Fitting a nanobody to an archaeal phosphatase

How does a binder grip a surface where charged side chains sit among small residues and exposed backbone? Polar groups that give up water need new partners, and the shapes must fit as well. That is the problem posed by the loops and helices of this site, on an archaeal tyrosine-specific protein phosphatase domain-containing protein.

The target sequence: MELPLSTTVKAGNWHLDPAEVVEGSLWYGSAPGYDELVALKARLGSSLAIVDLTHNREEQESCKKLGITYDERTPSIEESYAPIPLSKLKLVAQIVDDNIQSGRKVLLHCTAGLGRSPTFAAAYLVHCGLSLSEAKERVTRDRPVWKGKDAAYAGSLEEFAKIQELTRSTF

The starting binder, a 116-residue nanobody: QVQLVESGGGLVQPGGRLRLSCAASGFTSRPYLMQWYRQSPGTERELVAAIITGGSDTDYGDSVKGRFTISRDNAKTTVYLEMNSLKPEDTATYYCSARADFQGYWGRGTQVTVSS

Numbering is sequential along each chain rather than by an antibody scheme, and CDR1 to CDR3 are the binder's variable loops. All structures and binding outcomes here are computed predictions, not measurements. Each round mutates the working design, meaning the best so far, and is judged against it.

Round 1. Q: Binder Gly55, in CDR2, only grazes target Asn56. What is the outcome of G55N? A: Predicted binding improves, and the mutation is kept. Asn55 rests against Asn56 and hydrogen-bonds to it and to the target's Thr54 backbone. The pose shifts, bringing binder Tyr32 and Gly54 to target Glu58, and binder Ala50 to target Ala112. The new amide and the reseating probably both contribute.

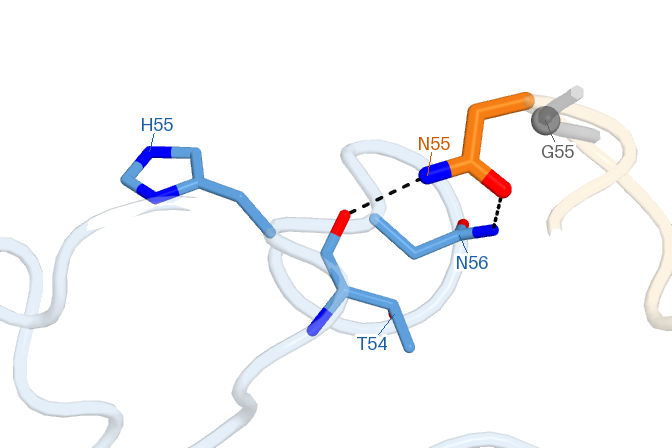
G55N, with the old residue gray, the new side chain orange, and target Thr54, His55 and Asn56 blue. These views use one predicted model apiece and draw its polar contacts as dashes; some don't hold up in repeat predictions, and the text doesn't count them.

Round 2. Q: Binder Asp57, in CDR2, touches target Thr54, hydrogen-bonds to Thr111 and forms a salt bridge with Arg116. Is D57S affinity-enhancing, affinity-reducing or neutral? A: Strongly affinity-reducing, by prediction. Ser57 keeps only the Thr54 contact, apparently lacking the reach and charge to hold the other partners.

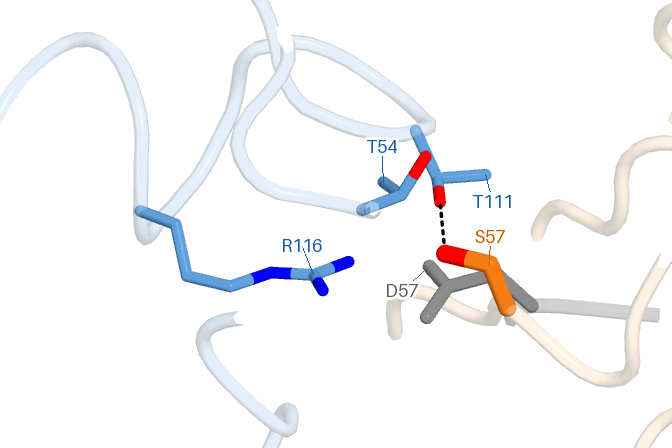
D57S beside target Thr54, Thr111 and Arg116.

Round 3. Q: Binder Ala50, in CDR2, sits against target Ala112. After A50E, how does the binder compare with the working design? A: It is predicted to bind far worse. No reliable pose emerges, so we can only infer that a long, charged side chain does not fit where a methyl group does.

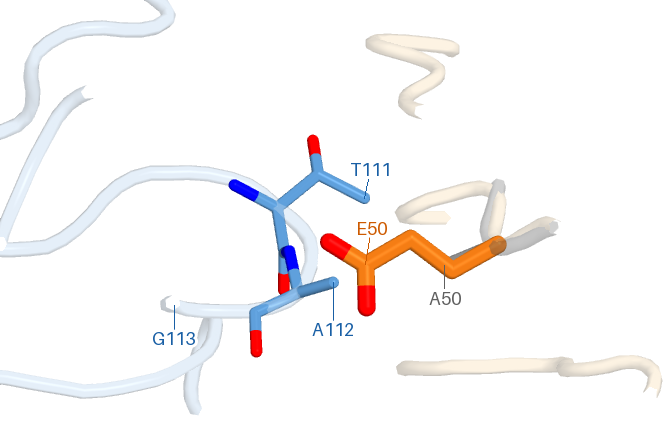
A50E laid onto the earlier pose, with target Thr111, Ala112 and Gly113.

Round 4. Q: Binder Ile52, in CDR2, lies against target Thr54 and Asn56. How does I52R perform? A: It is expected to fall far short of the working design. Arg52 forms a salt bridge with target Glu59 and a hydrogen bond to Thr54, but the pose shifts and binder Tyr32 loses its packing against target Ala31, Asn56 and Glu58. The disturbance seems to cost more than the new bonds repay.

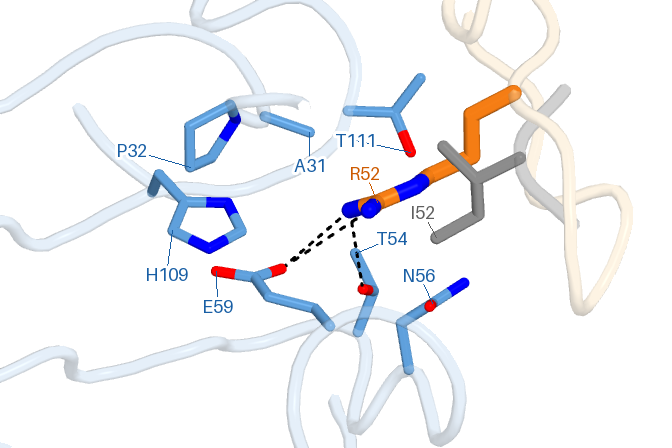
I52R among target Ala31, Thr54, Asn56, Glu59 and Thr111.

Round 5. Q: Binder Thr53, in CDR2, hydrogen-bonds to target Glu58 and, through its backbone, to Asn56. What does T53D do to binding? A: It leaves predicted binding about unchanged, and threonine stays. Asp53 keeps the backbone bond but puts a negative charge near Glu58, which loses its salt bridge with binder Arg30. Binder Tyr32 also loses some packing. The contacts do not explain why this costs so little.

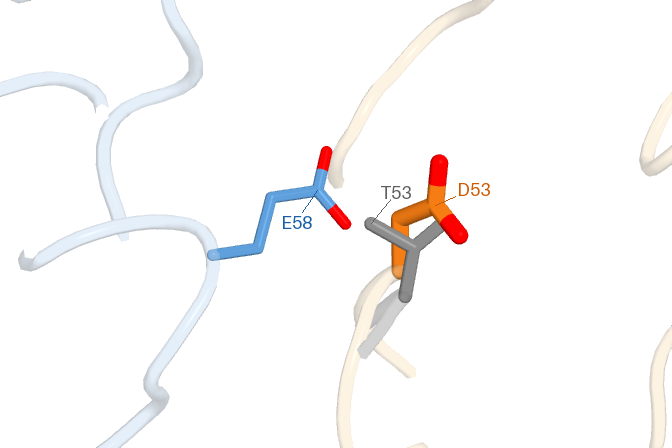
T53D beside target Glu58.

Round 6. Q: Return to binder Ala50, against target Ala112. How would you characterise the outcome of A50V? A: Computed binding is severely impaired, with no dependable placement of the binder. Valine is uncharged, so bulk is the likelier problem that it shares with glutamate.

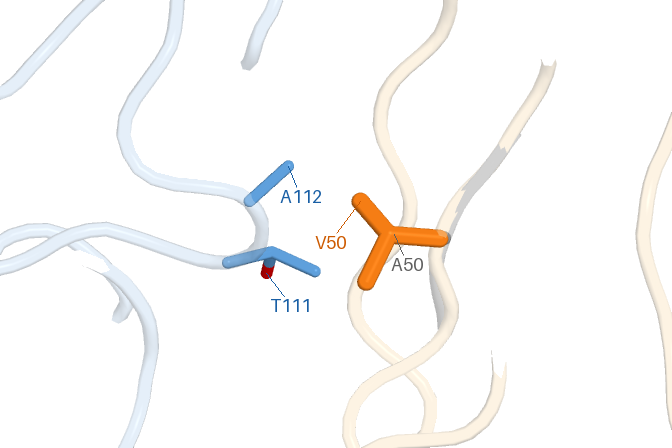
A50V laid onto the earlier pose, with target Thr111 and Ala112.

Round 7. Q: Binder Asp57 engages target Thr54, Thr111 and Arg116. How would you categorise D57E? A: As sharply affinity-reducing in the model, which finds no trustworthy pose. Glutamate keeps the charge but adds a methylene group. Taken with serine, this suggests that the site needs a carboxylate at just the distance aspartate provides.

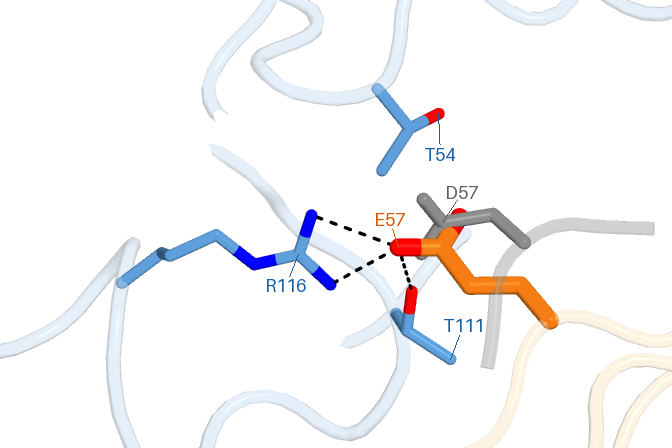
D57E beside target Thr54, Thr111 and Arg116.

Round 8. Q: Binder Arg99, in CDR3, forms salt bridges with target Asp17 and Glu36 and hydrogen-bonds to Ser30 and the Ala31 backbone. How does the binder compare after R99E? A: It is predicted to bind much worse, and its position is uncertain. Reversing the charge probably turns attraction to this acidic patch into repulsion, while also removing hydrogen-bond donors.

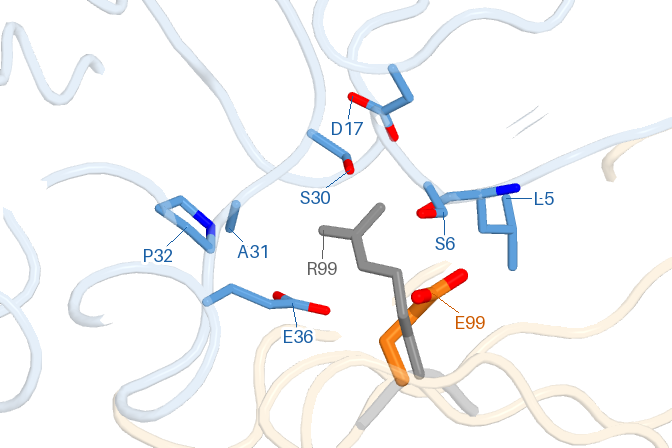
R99E laid onto the earlier pose, with target Asp17, Ser30, Ala31 and Glu36.

Round 9. Q: Binder Leu33, in CDR1, leans on target Thr111. How does L33I measure up? A: It is expected to underperform the working design. Ile33 still touches Thr111, so the contacts offer no explanation, though branching nearer the backbone may fit less comfortably.

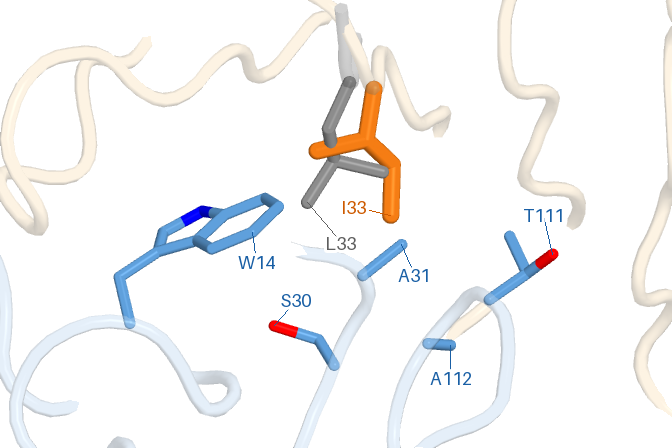
L33I with target Trp14, Ser30, Ala31, Thr111 and Ala112.

Round 10. Q: Consider binder Ile52 again, against target Thr54 and Asn56. What does I52S do? A: It greatly impairs modelled binding. Ser52 merely brushes target Asn56 and Thr111, and binder Asn55 loses its hydrogen bond to Asn56, though binder Ser29 gains one to target Asp35. With arginine also faring badly, a medium-sized nonpolar side chain seems to seat this loop best.

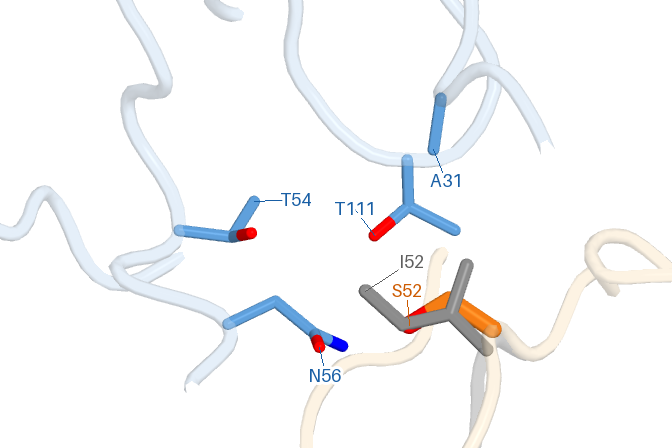
I52S among target Ala31, Thr54, Asn56 and Thr111.

Round 11. Q: Binder Thr53 still hydrogen-bonds to target Asn56 and Glu58. What is the outcome of T53S? A: Predicted binding improves, and Ser53 joins the working design. It makes the same bonds, so the contacts leave the gain unexplained. Perhaps shedding the methyl group lets the hydroxyl or the loop settle more easily.

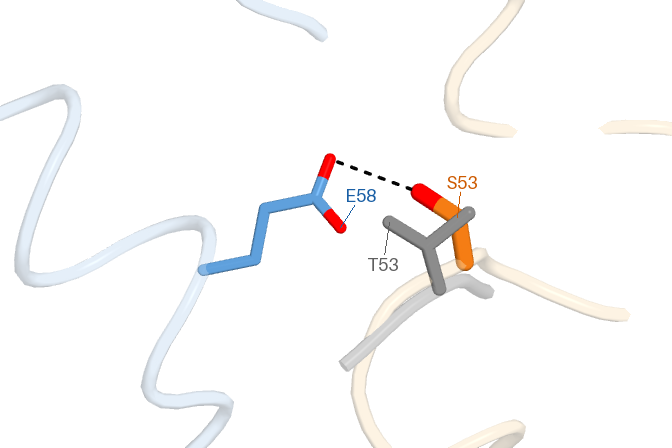
T53S beside target Glu58.

Round 12. Q: The backbone of binder Gly54, in CDR2, hydrogen-bonds to target Glu58. Does G54V enhance affinity, reduce it or leave it alone? A: It reduces predicted affinity drastically, and no convincing pose is found. Valine may crowd the target or resist a backbone conformation that glycine readily adopts.

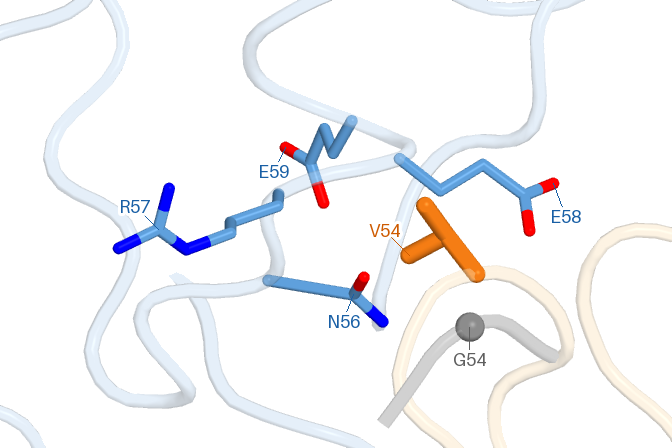
G54V laid onto the earlier pose, with target Asn56, Arg57, Glu58 and Glu59.

Round 13. Q: Binder Asp101, in CDR3, hydrogen-bonds through its backbone to target Glu36. Where does the binder stand after D101G? A: It is predicted to bind better, and the mutation carries forward. Gly101 keeps that bond while its neighbours rearrange. Binder Arg99 gives up its salt bridge with target Asp17 and gains contact with Leu16, while binder Phe102 trades target Glu36 for Arg43. Removing a negative charge near an acidic patch plausibly helps, as may the freer backbone.

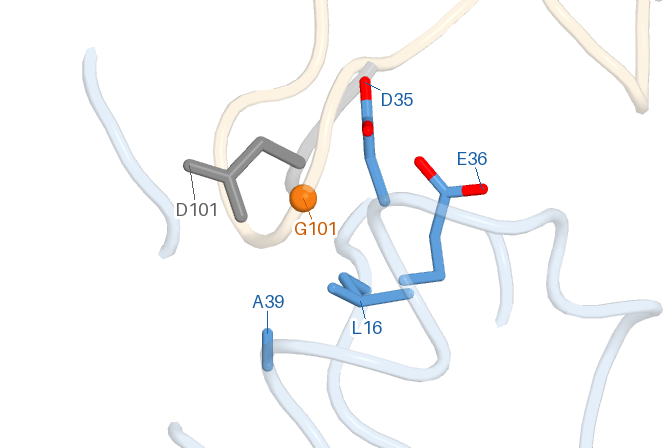
D101G with target Leu16, Asp35, Glu36 and Ala39.

Round 14. Q: Binder Ala50 remains against target Ala112. How does A50Y fare? A: It is expected to trail the working design by a wide margin. The binder takes a different pose, with Tyr50 against target Val145. As with glutamate and valine, the original spot seems too small.

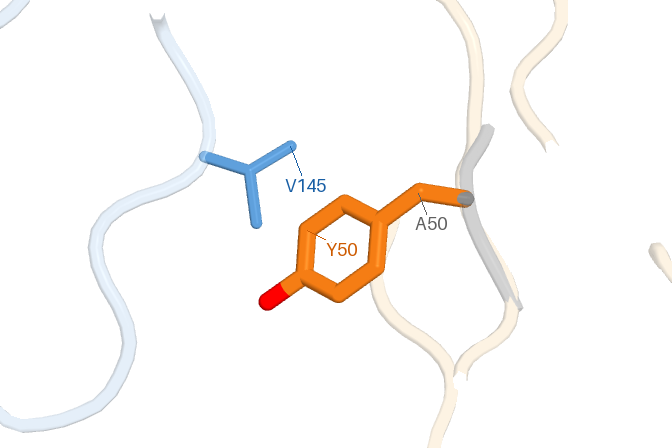
A50Y and target Val145, with the earlier binder laid onto the new pose.

Round 15. Q: Binder Asp59, in CDR2, now forms salt bridges with target Arg116 and Lys147, hydrogen-bonds to the Ala112 backbone, touches Thr111 and lies near the like-charged Glu79. What does D59G do? A: It impairs computed binding. Gly59 makes only glancing contact, and binder Tyr60 loses its backbone bond to Lys147. The carboxylate's attractions apparently outweigh any repulsion from Glu79.

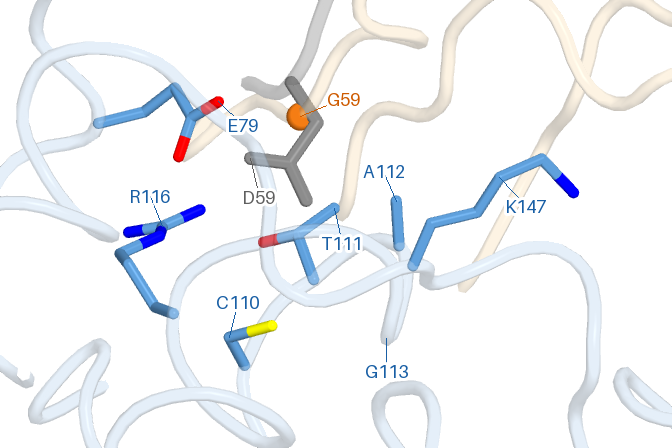
D59G among target Glu79, Thr111, Ala112, Arg116 and Lys147.

Round 16. Q: Binder Ser53 hydrogen-bonds to target Glu58 and, through its backbone, to Asn56. What outcome follows S53D? A: Predicted binding is impaired. Asp53 keeps the backbone bond but probably repels Glu58, which loses its contacts with binder Arg30 and Tyr32. This agrees with round 5: aspartate roughly equals threonine, and serine beats both.

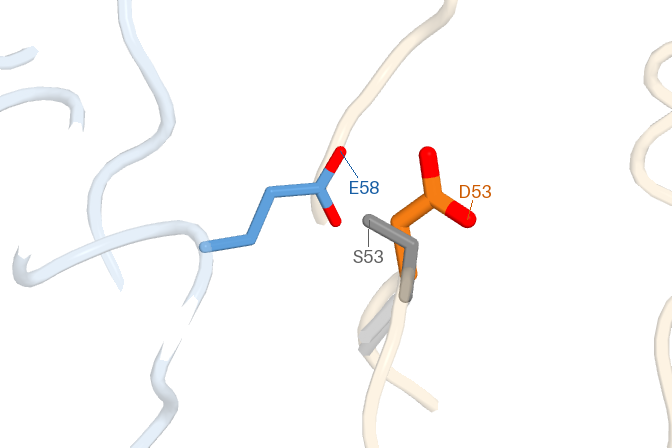
S53D beside target Glu58.

Round 17. Q: Binder Phe102, in CDR3, rests on target Ala39 and Arg43 in a helix. In which category does F102W belong? A: It is about affinity-neutral by prediction, so phenylalanine stays. Trp102 instead touches target Pro18, Glu36 and Leu40 and hydrogen-bonds to the Glu36 backbone, seemingly an even exchange.

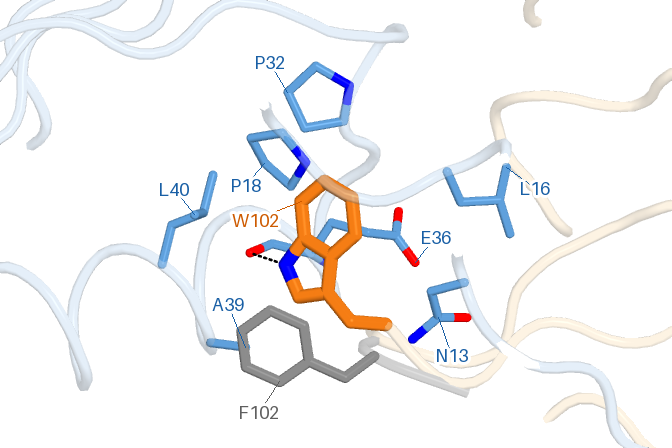
F102W with target Pro18, Glu36, Ala39 and Leu40.

Round 18. Q: Binder Tyr32, in CDR1, lies across target Ala31, Pro32, Gly33 and Glu58, and both touches and hydrogen-bonds to Asn56 and Glu59. How does the binder compare after Y32Q? A: It is predicted to bind worse. Gln32 reaches only Gly33, hydrogen-bonding to its backbone. A flexible amide probably cannot replace a broad ring spanning these stretches of the target.

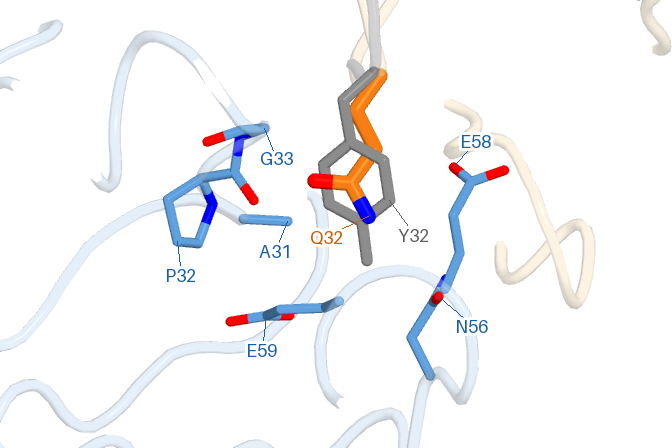
Y32Q among target Ala31, Pro32, Gly33, Asn56, Glu58 and Glu59.

The best design overall is G55N/T53S/D101G. It is predicted to bind far better than the starting nanobody, and its interface is modelled with confidence.

Its sequence: QVQLVESGGGLVQPGGRLRLSCAASGFTSRPYLMQWYRQSPGTERELVAAIISGNSDTDYGDSVKGRFTISRDNAKTTVYLEMNSLKPEDTATYYCSARAGFQGYWGRGTQVTVSS

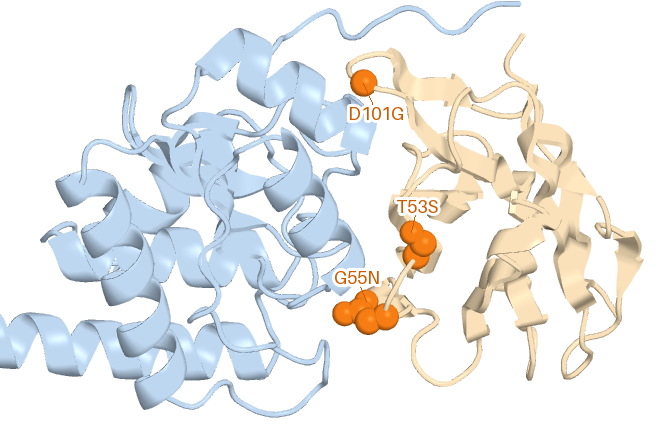
The final complex, with the target pale blue, the binder pale orange and the changes G55N/T53S/D101G as orange spheres.

What, then, does this target want? The predictions favor an interface centred on a closely fitted CDR2. Aspartates at binder positions 57 and 59 pair with target Arg116, and at 57 length appears to matter as well as charge. Along target Thr54 to Glu58, they favor nonpolar Ile52, the small hydroxyl of Ser53, unencumbered Gly54 and the hydrogen-bonding amide of Asn55 on the binder. Position 50, facing target Ala112, does best as alanine among the residues tried.

In the binder's other loops, the predictions favor the ring and hydroxyl of Tyr32, leucine over isoleucine at 33, positive Arg99 near target Glu36, and glycine over aspartate at 101. Either phenylalanine or tryptophan serves at 102.

They disfavor added bulk at binder positions 50 and 54, arginine or serine at 52, loss of the aspartates at 57 and 59, and acids at 53, 99 or 101, where the target is already acidic. A new salt bridge is no guarantee of better predicted binding, because the side chain that makes it must also fit among its neighbours.